# Fitting a nanobody to an HxlR-type protein

A tryptophan juts from a helix of our target, a bacterial HTH hxlR-type domain-containing protein, presenting a broad, flat ring to a nanobody. A second helix adds a methionine, several alanines and a scattering of charges.

The target sequence: MAKQTTAKPSSTGGCPLLECLSVIGGAWGPSIIWNLSHGPMRFSELKSSITQVSPKVLTTRLKELEANGVVDRRVLDTSPPSVEYSLNEFGHRLVPAIEAIAKVGMDICAAREAEKETAA

The starting nanobody: EVQLVESGGGLVQPGGSLTLSCAASGFAVGDYTTAWYRQAPGKKRELVAGVFVRDGTEYMDSVKGRFTISRDNAKNSVYLQMNSLRAEDTAVYYCAAFSMNPTESNYWGQGTLVTVSS

A model of the two together, with the target as the first chain:
Amino acid sequence: MAKQTTAKPSSTGGCPLLECLSVIGGAWGPSIIWNLSHGPMRFSELKSSITQVSPKVLTTRLKELEANGVVDRRVLDTSPPSVEYSLNEFGHRLVPAIEAIAKVGMDICAAREAEKETAA
Amino acid sequence: EVQLVESGGGLVQPGGSLTLSCAASGFAVGDYTTAWYRQAPGKKRELVAGVFVRDGTEYMDSVKGRFTISRDNAKNSVYLQMNSLRAEDTAVYYCAAFSMNPTESNYWGQGTLVTVSS
């Protein structure tokens, strides 16, 4: 799987659309955000929900989302200690945008499915 | 293994009612955004109604107040109640299930024909 190369904010020229896309545009980014919108999750729960992501890629994506101010990481006082991920306030504001994009994507999928039926 | 099977289509007079059913097997409908699409001859497939995991229900404008989508997780089924049917509602109706996880497949039924004709 190709790794997202995160461009620094200067490469977007301050464009709000490109800034948002640079935050959410990596592989699995929208899926991680969507799953965390249900509430905090441990790493293993996220991995189980996003079945094909490797642990290494998931770790990298979570670190990038944390660095971009989308996800908070919390070490819980358990025995042994456990780690929990959650969306912060900014991360929660991304959820409606991701849902809007996905609704458009559903219509794209529907058009492609209709074309498969006529091509058969 | 995975299937969506529609039923309930048929011929109905304008003003009539039909209930479409979509039975799922091989996955839990509650984990997916589920929707009814329709396609009339020569037209693009269009969203009629959807049940979104987080965002509730949505309807295309022309069916609001007339159609109701519902989901029954215990029966693993999605329904479309269609009231006050009009000739413009004539189409093949398709049940679909969509995942927000990019590695999971989308699923489609084979369609059920609804004809509204006097």

Residues are numbered sequentially along each chain, not by an antibody scheme. The tryptophan is the target's Trp34 and the methionine is its Met106. The nanobody's three binding loops, CDR1 to CDR3, gather around them, while its framework lies farther along the second helix.

Every structure and binding effect here comes from computation, not experiment. Each round makes one mutation in the parent, meaning the best design so far.

## CDR3 against the helices

With F98K, predicted affinity comes out far behind the parent's. Phe98 in CDR3 rests against the target's Met106, whereas the lysine variant cannot be placed on the target with confidence. A charge is probably a poor substitute for a ring beside that greasy side chain.

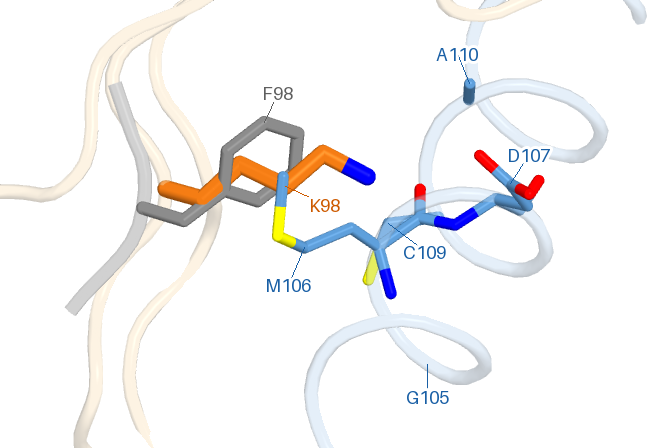
F98K, laid onto the parent's pose near target Met106, Cys109 and Ala110, with the old side chain gray, the new one orange and target residues blue. Only one of the repeated predictions is pictured each time, with dashes for its possible hydrogen bonds; a bond that most other predictions lack is treated as absent in the text.

M100G undermines the modelled interaction. The binder's Met100 lies against target Trp34 and Ala102, and its backbone hydrogen-bonds to target Ser31. Glycine yields no reliable pose, perhaps because it both removes the packing and loosens the loop.

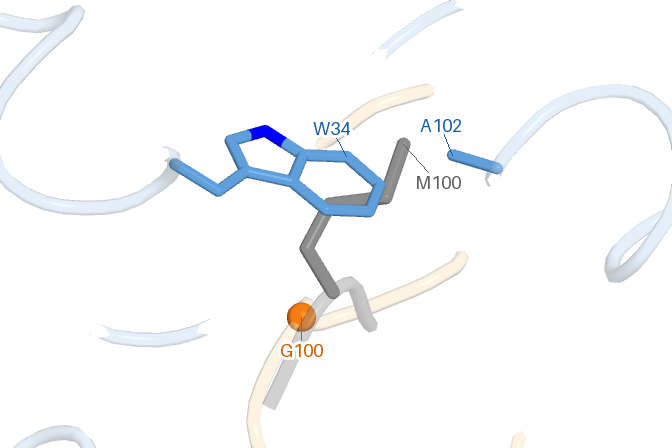
M100G beside the target's Trp34 and Ala102.

The N106W mutation is classed as affinity-reducing in the prediction. The binder's Asn106 only grazes target Cys109, and with tryptophan there the binding arrangement becomes uncertain. There may be no room for so large a ring. The starting design remains the parent.

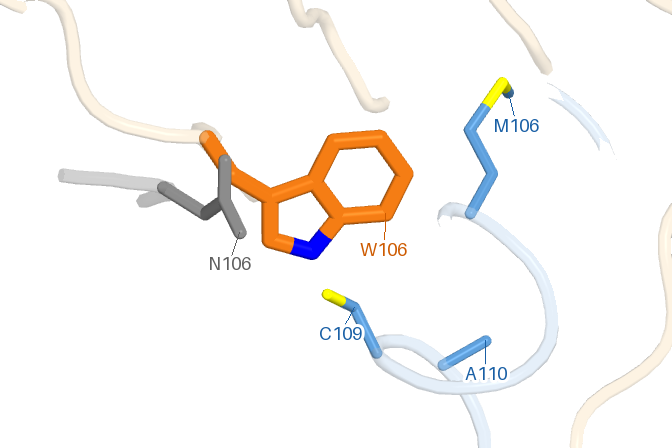
N106W with the target's Met106, Cys109 and Ala110.

## Around the target's Trp34 and Met106

Upon V53A, the complex is expected to form more readily. Val53 in CDR2 presses on target Trp34, while alanine just brushes that ring and the target's His38 and Glu99. Elsewhere, binder Met100 gains contact with target Met106, although binder Arg54 leaves Trp34 and binder Thr103 leaves target Trp28 and Gln52. The smaller side chain may relieve crowding and let the loops resettle. V53A is carried forward.

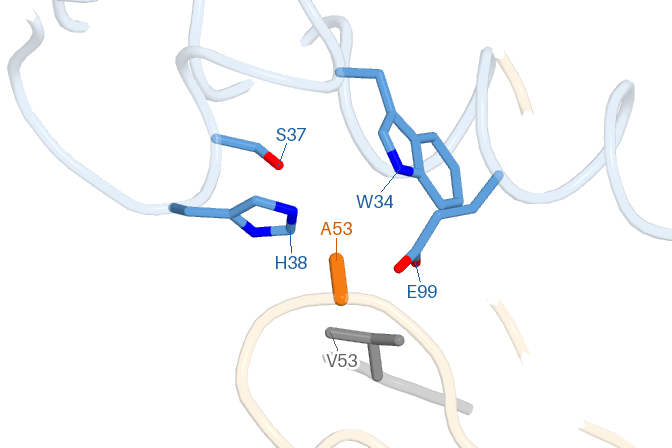
V53A among the target's Trp34, Ser37, His38 and Glu99.

Next comes F98I, which diminishes predicted binding. The binder loses the phenylalanine that meets target Met106, and no dependable pose emerges. Since both isoleucine and lysine fall short, this spot seems to need the ring's shape as well as its hydrophobicity.

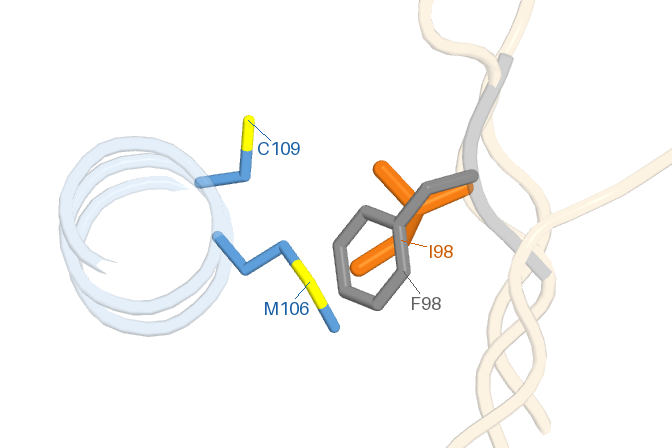
F98I next to the target's Met106 and Cys109.

If T33I were made, binding would be expected to improve greatly. Thr33 in CDR1 packs against target Met106 alone, but isoleucine reaches both Met106 and Trp34. Binder Ala53 gains a backbone hydrogen bond to target Glu99, and binder Asn101 bonds to target Asn35, while the binder's Arg54 and Met100 lose packing with target His38 and Met106, respectively. Trading a hydroxyl for more hydrocarbon plausibly fills the gap between two nonpolar side chains. This variant becomes the parent.

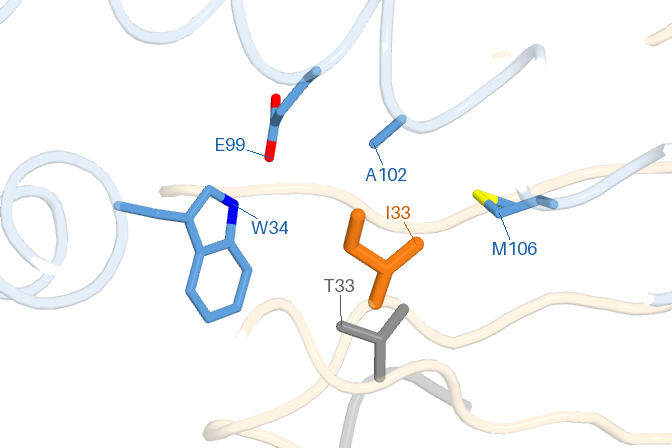
T33I with the target's Trp34, Glu99, Ala102 and Met106.

The computed affinity of Y32E comes out behind that of the new parent. Both tyrosine and glutamate merely skim target Trp34, and the binder's Ala53 and Arg54 actually gain packing with target Trp34 and Ser37. The contacts do not explain the loss.

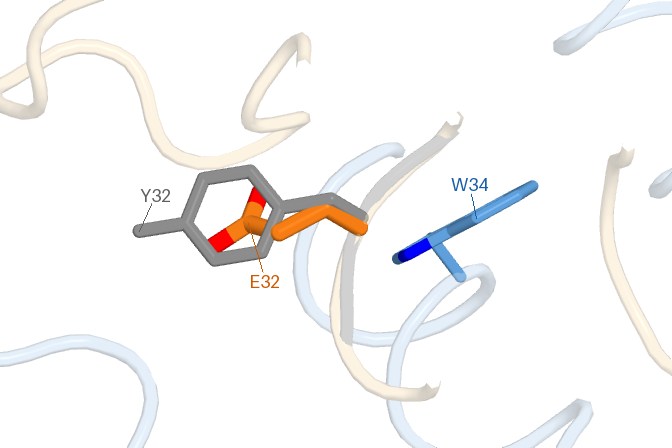
Y32E near the target's Trp34.

## CDR2 and CDR3 near the target's Glu99 and Ala102

M100A severely undermines the predicted interaction. Alanine keeps the backbone bond to target Ser31 and still touches Trp34, but no longer reaches target Ala102. Binder Phe52 also slips off target Glu99, and binder Asn101 loses its bond to target Asn35. Methionine's reach across both helices appears to matter.

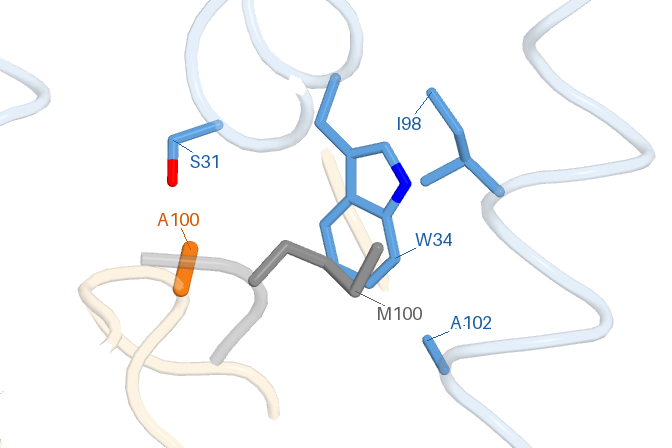
M100A among the target's Ser31, Trp34, Ile98 and Ala102.

F52H falls in the strongly affinity-reducing class, as modelled. Phe52 in CDR2 covers target Glu99 and Met106, whereas histidine retains only a glancing contact with Glu99. The neighbouring Ala53 loses its backbone bond to that glutamate too. A smaller, more polar ring probably covers this patch poorly.

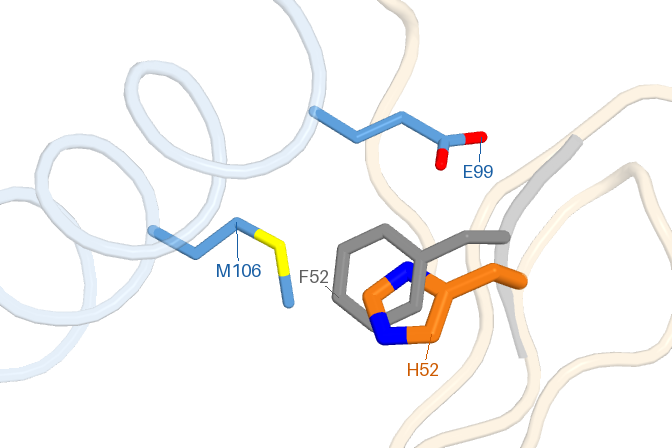
F52H beside the target's Glu99 and Met106.

With M100F, the complex is predicted to form far less readily. Phenylalanine preserves methionine's contacts with target Ser31, Trp34 and Ala102, and adds target Ile98. Contacts alone cannot account for the result, though a rigid ring may fit awkwardly where a flexible chain can bend.

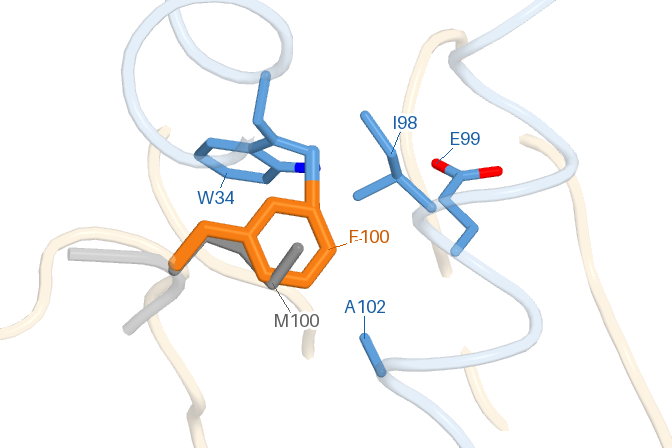
M100F with the target's Trp34, Ile98, Glu99 and Ala102.

This round examines R54L, and computed binding is essentially unaffected. In the parent, binder Arg54 hydrogen-bonds to target His92, while leucine just brushes target Ser37. That bond seems to contribute little overall. The parent, still carrying V53A and T33I, stays.

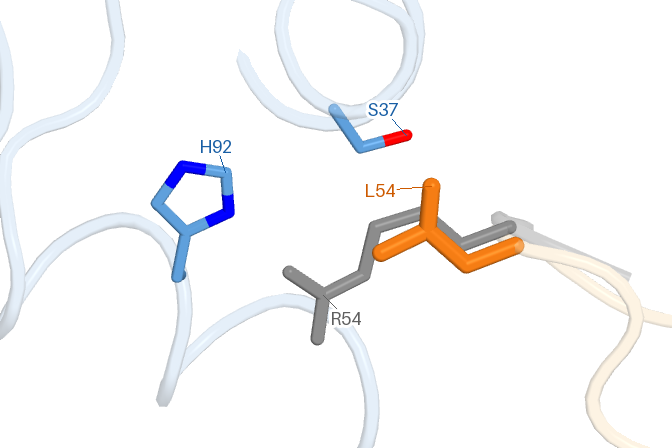
R54L near the target's Ser37 and His92.

## CDR1 and CDR3 beside the tryptophan

If D31K were made, the prediction is that binding would improve. Asp31 in CDR1 lightly touches target Trp34. Lysine does the same and also grazes target Ser49, while binder Ala53 settles against Trp34. No new salt bridge appears, so the benefit may come from that packing or from the broader change in charge. D31K joins the parent.

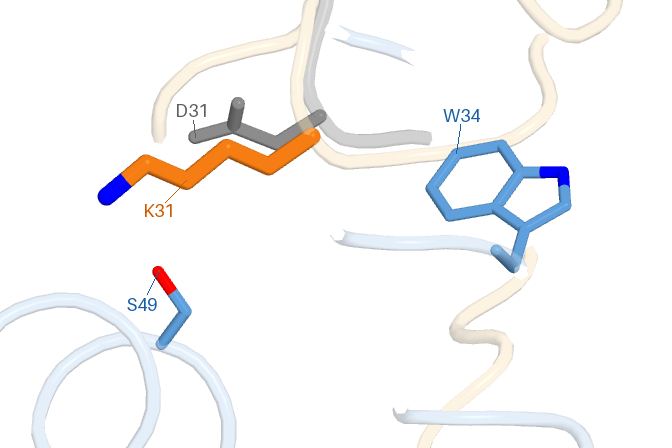
D31K with the target's Trp34 and Ser49.

Set against this parent, G30S comes out about even in predicted affinity. Glycine and serine each make only passing contact with target His38, so the added hydroxyl apparently finds little to do. The glycine stays.

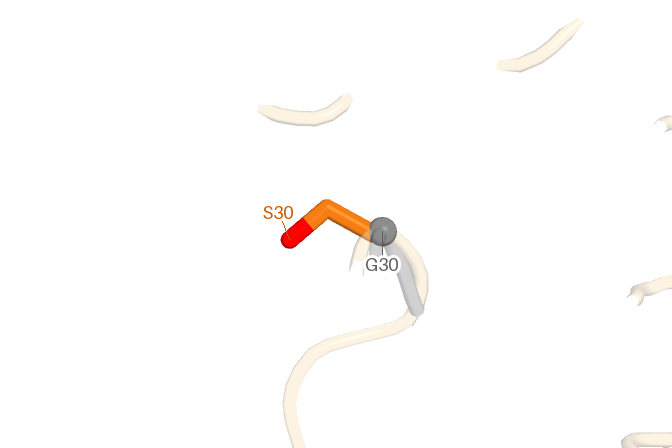
G30S, with no target residue close enough to be drawn.

M100K sharply weakens the modelled interaction. Lysine holds on to target Ser31 and Trp34 but gives up Ala102. Binder Tyr37 loses a hydrogen bond to the backbone of target Met106, and binder Ala53 comes off Trp34. New contacts from the binder's Arg54 and Tyr94 to target His92 and Glu117 do not compensate. Lysine is long and flexible like methionine, which points to its charge as the likely problem in this nonpolar niche.

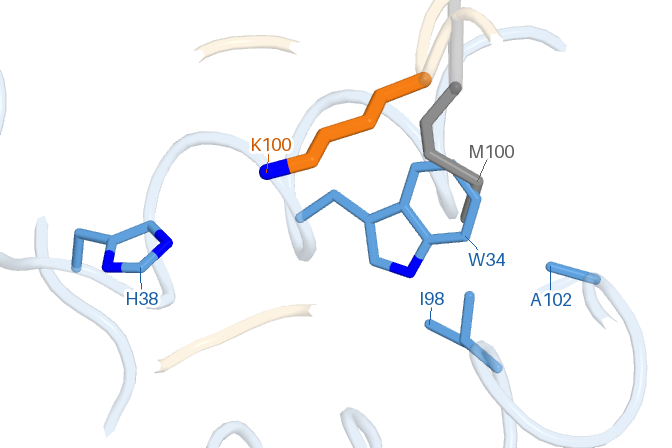
M100K among the target's Trp34, His38, Ile98 and Ala102.

M100F, now made in the parent carrying D31K, is again predicted to be strongly affinity-reducing. The ring keeps methionine's partners and adds target Ile98 as before, and this time binder Asn101 loses its bond to target Asn35. Touching more of the target need not mean fitting it better.

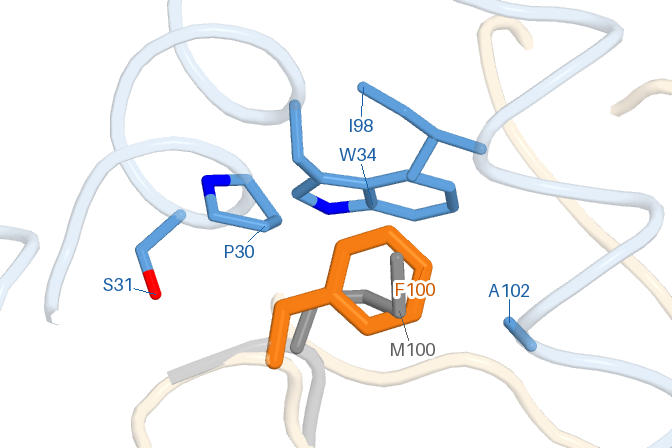
M100F with the target's Pro30, Ser31, Trp34, Ile98 and Ala102.

## The target's loops and the rim

Upon T103G, the modelled complex forms more readily. Thr103 in CDR3 hydrogen-bonds to target Gln52, which glycine scarcely touches. Losing a bond does not explain a gain, but threonine, branched close to the backbone, may hold the loop in a less suitable shape. T103G is kept.

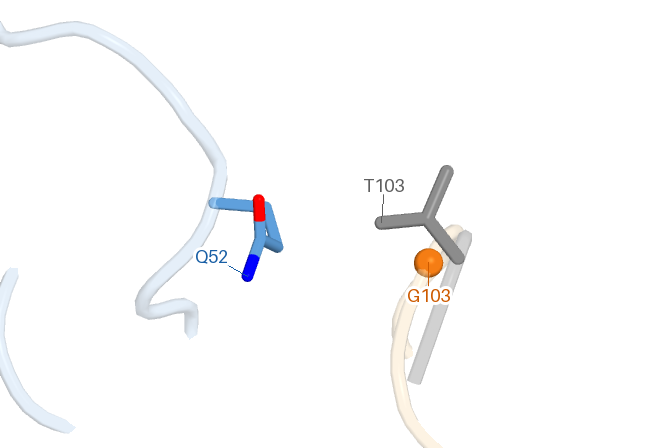
T103G beside the target's Gln52.

Here we look at G103H, which leaves predicted binding about the same. Where glycine hardly reaches target Gln52, histidine leans on both it and target Trp28, and binder Pro102 picks up target Ala27. Since such different residues do equally well, the previous gain may owe more to removing threonine than to small size. The parent keeps glycine.

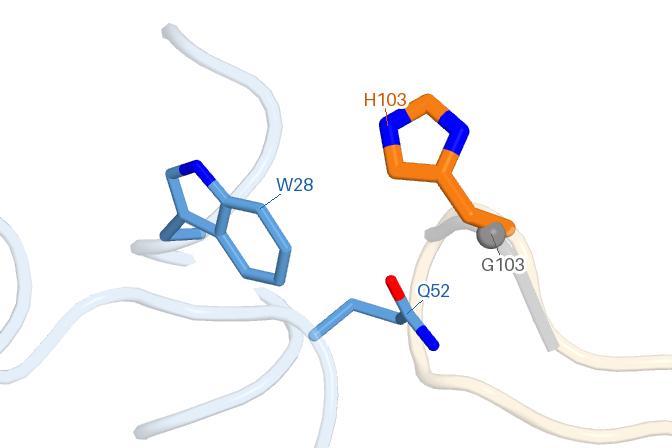
G103H with the target's Trp28 and Gln52.

If A28P were made, binding would be expected to stay much as it is. Neither alanine nor proline at this CDR1 position makes lasting contact with the target, and the loop seems to tolerate the stiffer backbone. The mutation is not adopted.

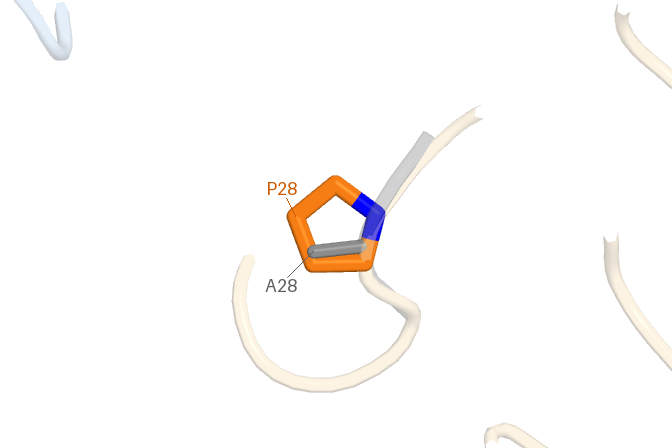
A28P, with no target residue near enough to be drawn.

## The whole interface

The best design combines D31K, T33I, V53A and T103G. Its complex is modelled with confidence, and its predicted binding is far better than the starting nanobody's.

Its sequence: EVQLVESGGGLVQPGGSLTLSCAASGFAVGKYITAWYRQAPGKKRELVAGVFARDGTEYMDSVKGRFTISRDNAKNSVYLQMNSLRAEDTAVYYCAAFSMNPGESNYWGQGTLVTVSS

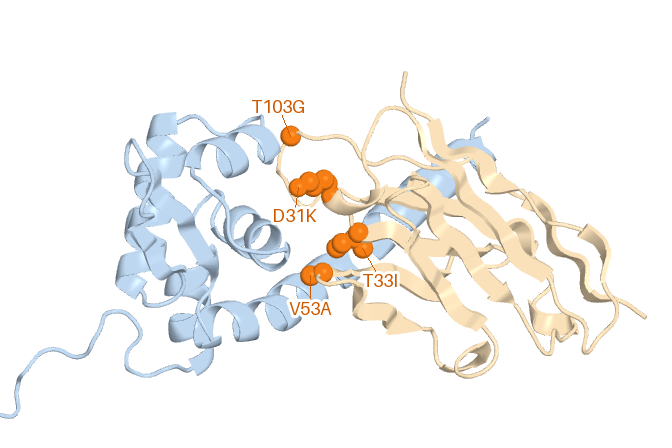
The final complex, with the target pale blue, the binder pale orange and the side chains that differ from the start as orange spheres.

The predictions favor a closely fitted nonpolar core over the target's Trp34, Ala102 and Met106. On the binder, that means isoleucine at 33 to span the tryptophan and methionine, phenylalanines at 52 and 98 against the methionine, and a small alanine at 53 beside the tryptophan. Position 100 calls for methionine's long, flexible, uncharged chain, which outperforms glycine, alanine, phenylalanine and lysine.

Polar contacts surround this core. The binder's Glu58 and Arg45 form salt bridges with target Lys103 and Glu117, and its Tyr37 and Asn101 hydrogen-bond to target Asp107 and Asn35, though no round mutates these residues. At the binder's edges, the predictions prefer lysine to aspartate at 31 and favor replacing threonine at 103, while the swaps at 28, 30 and 54 matter little.

They argue against glutamate at binder position 32 and tryptophan at 106. Above all, they favor keeping charged or polar side chains out of the core, and leaving the shapes of the binder's Phe52, Phe98 and Met100 intact.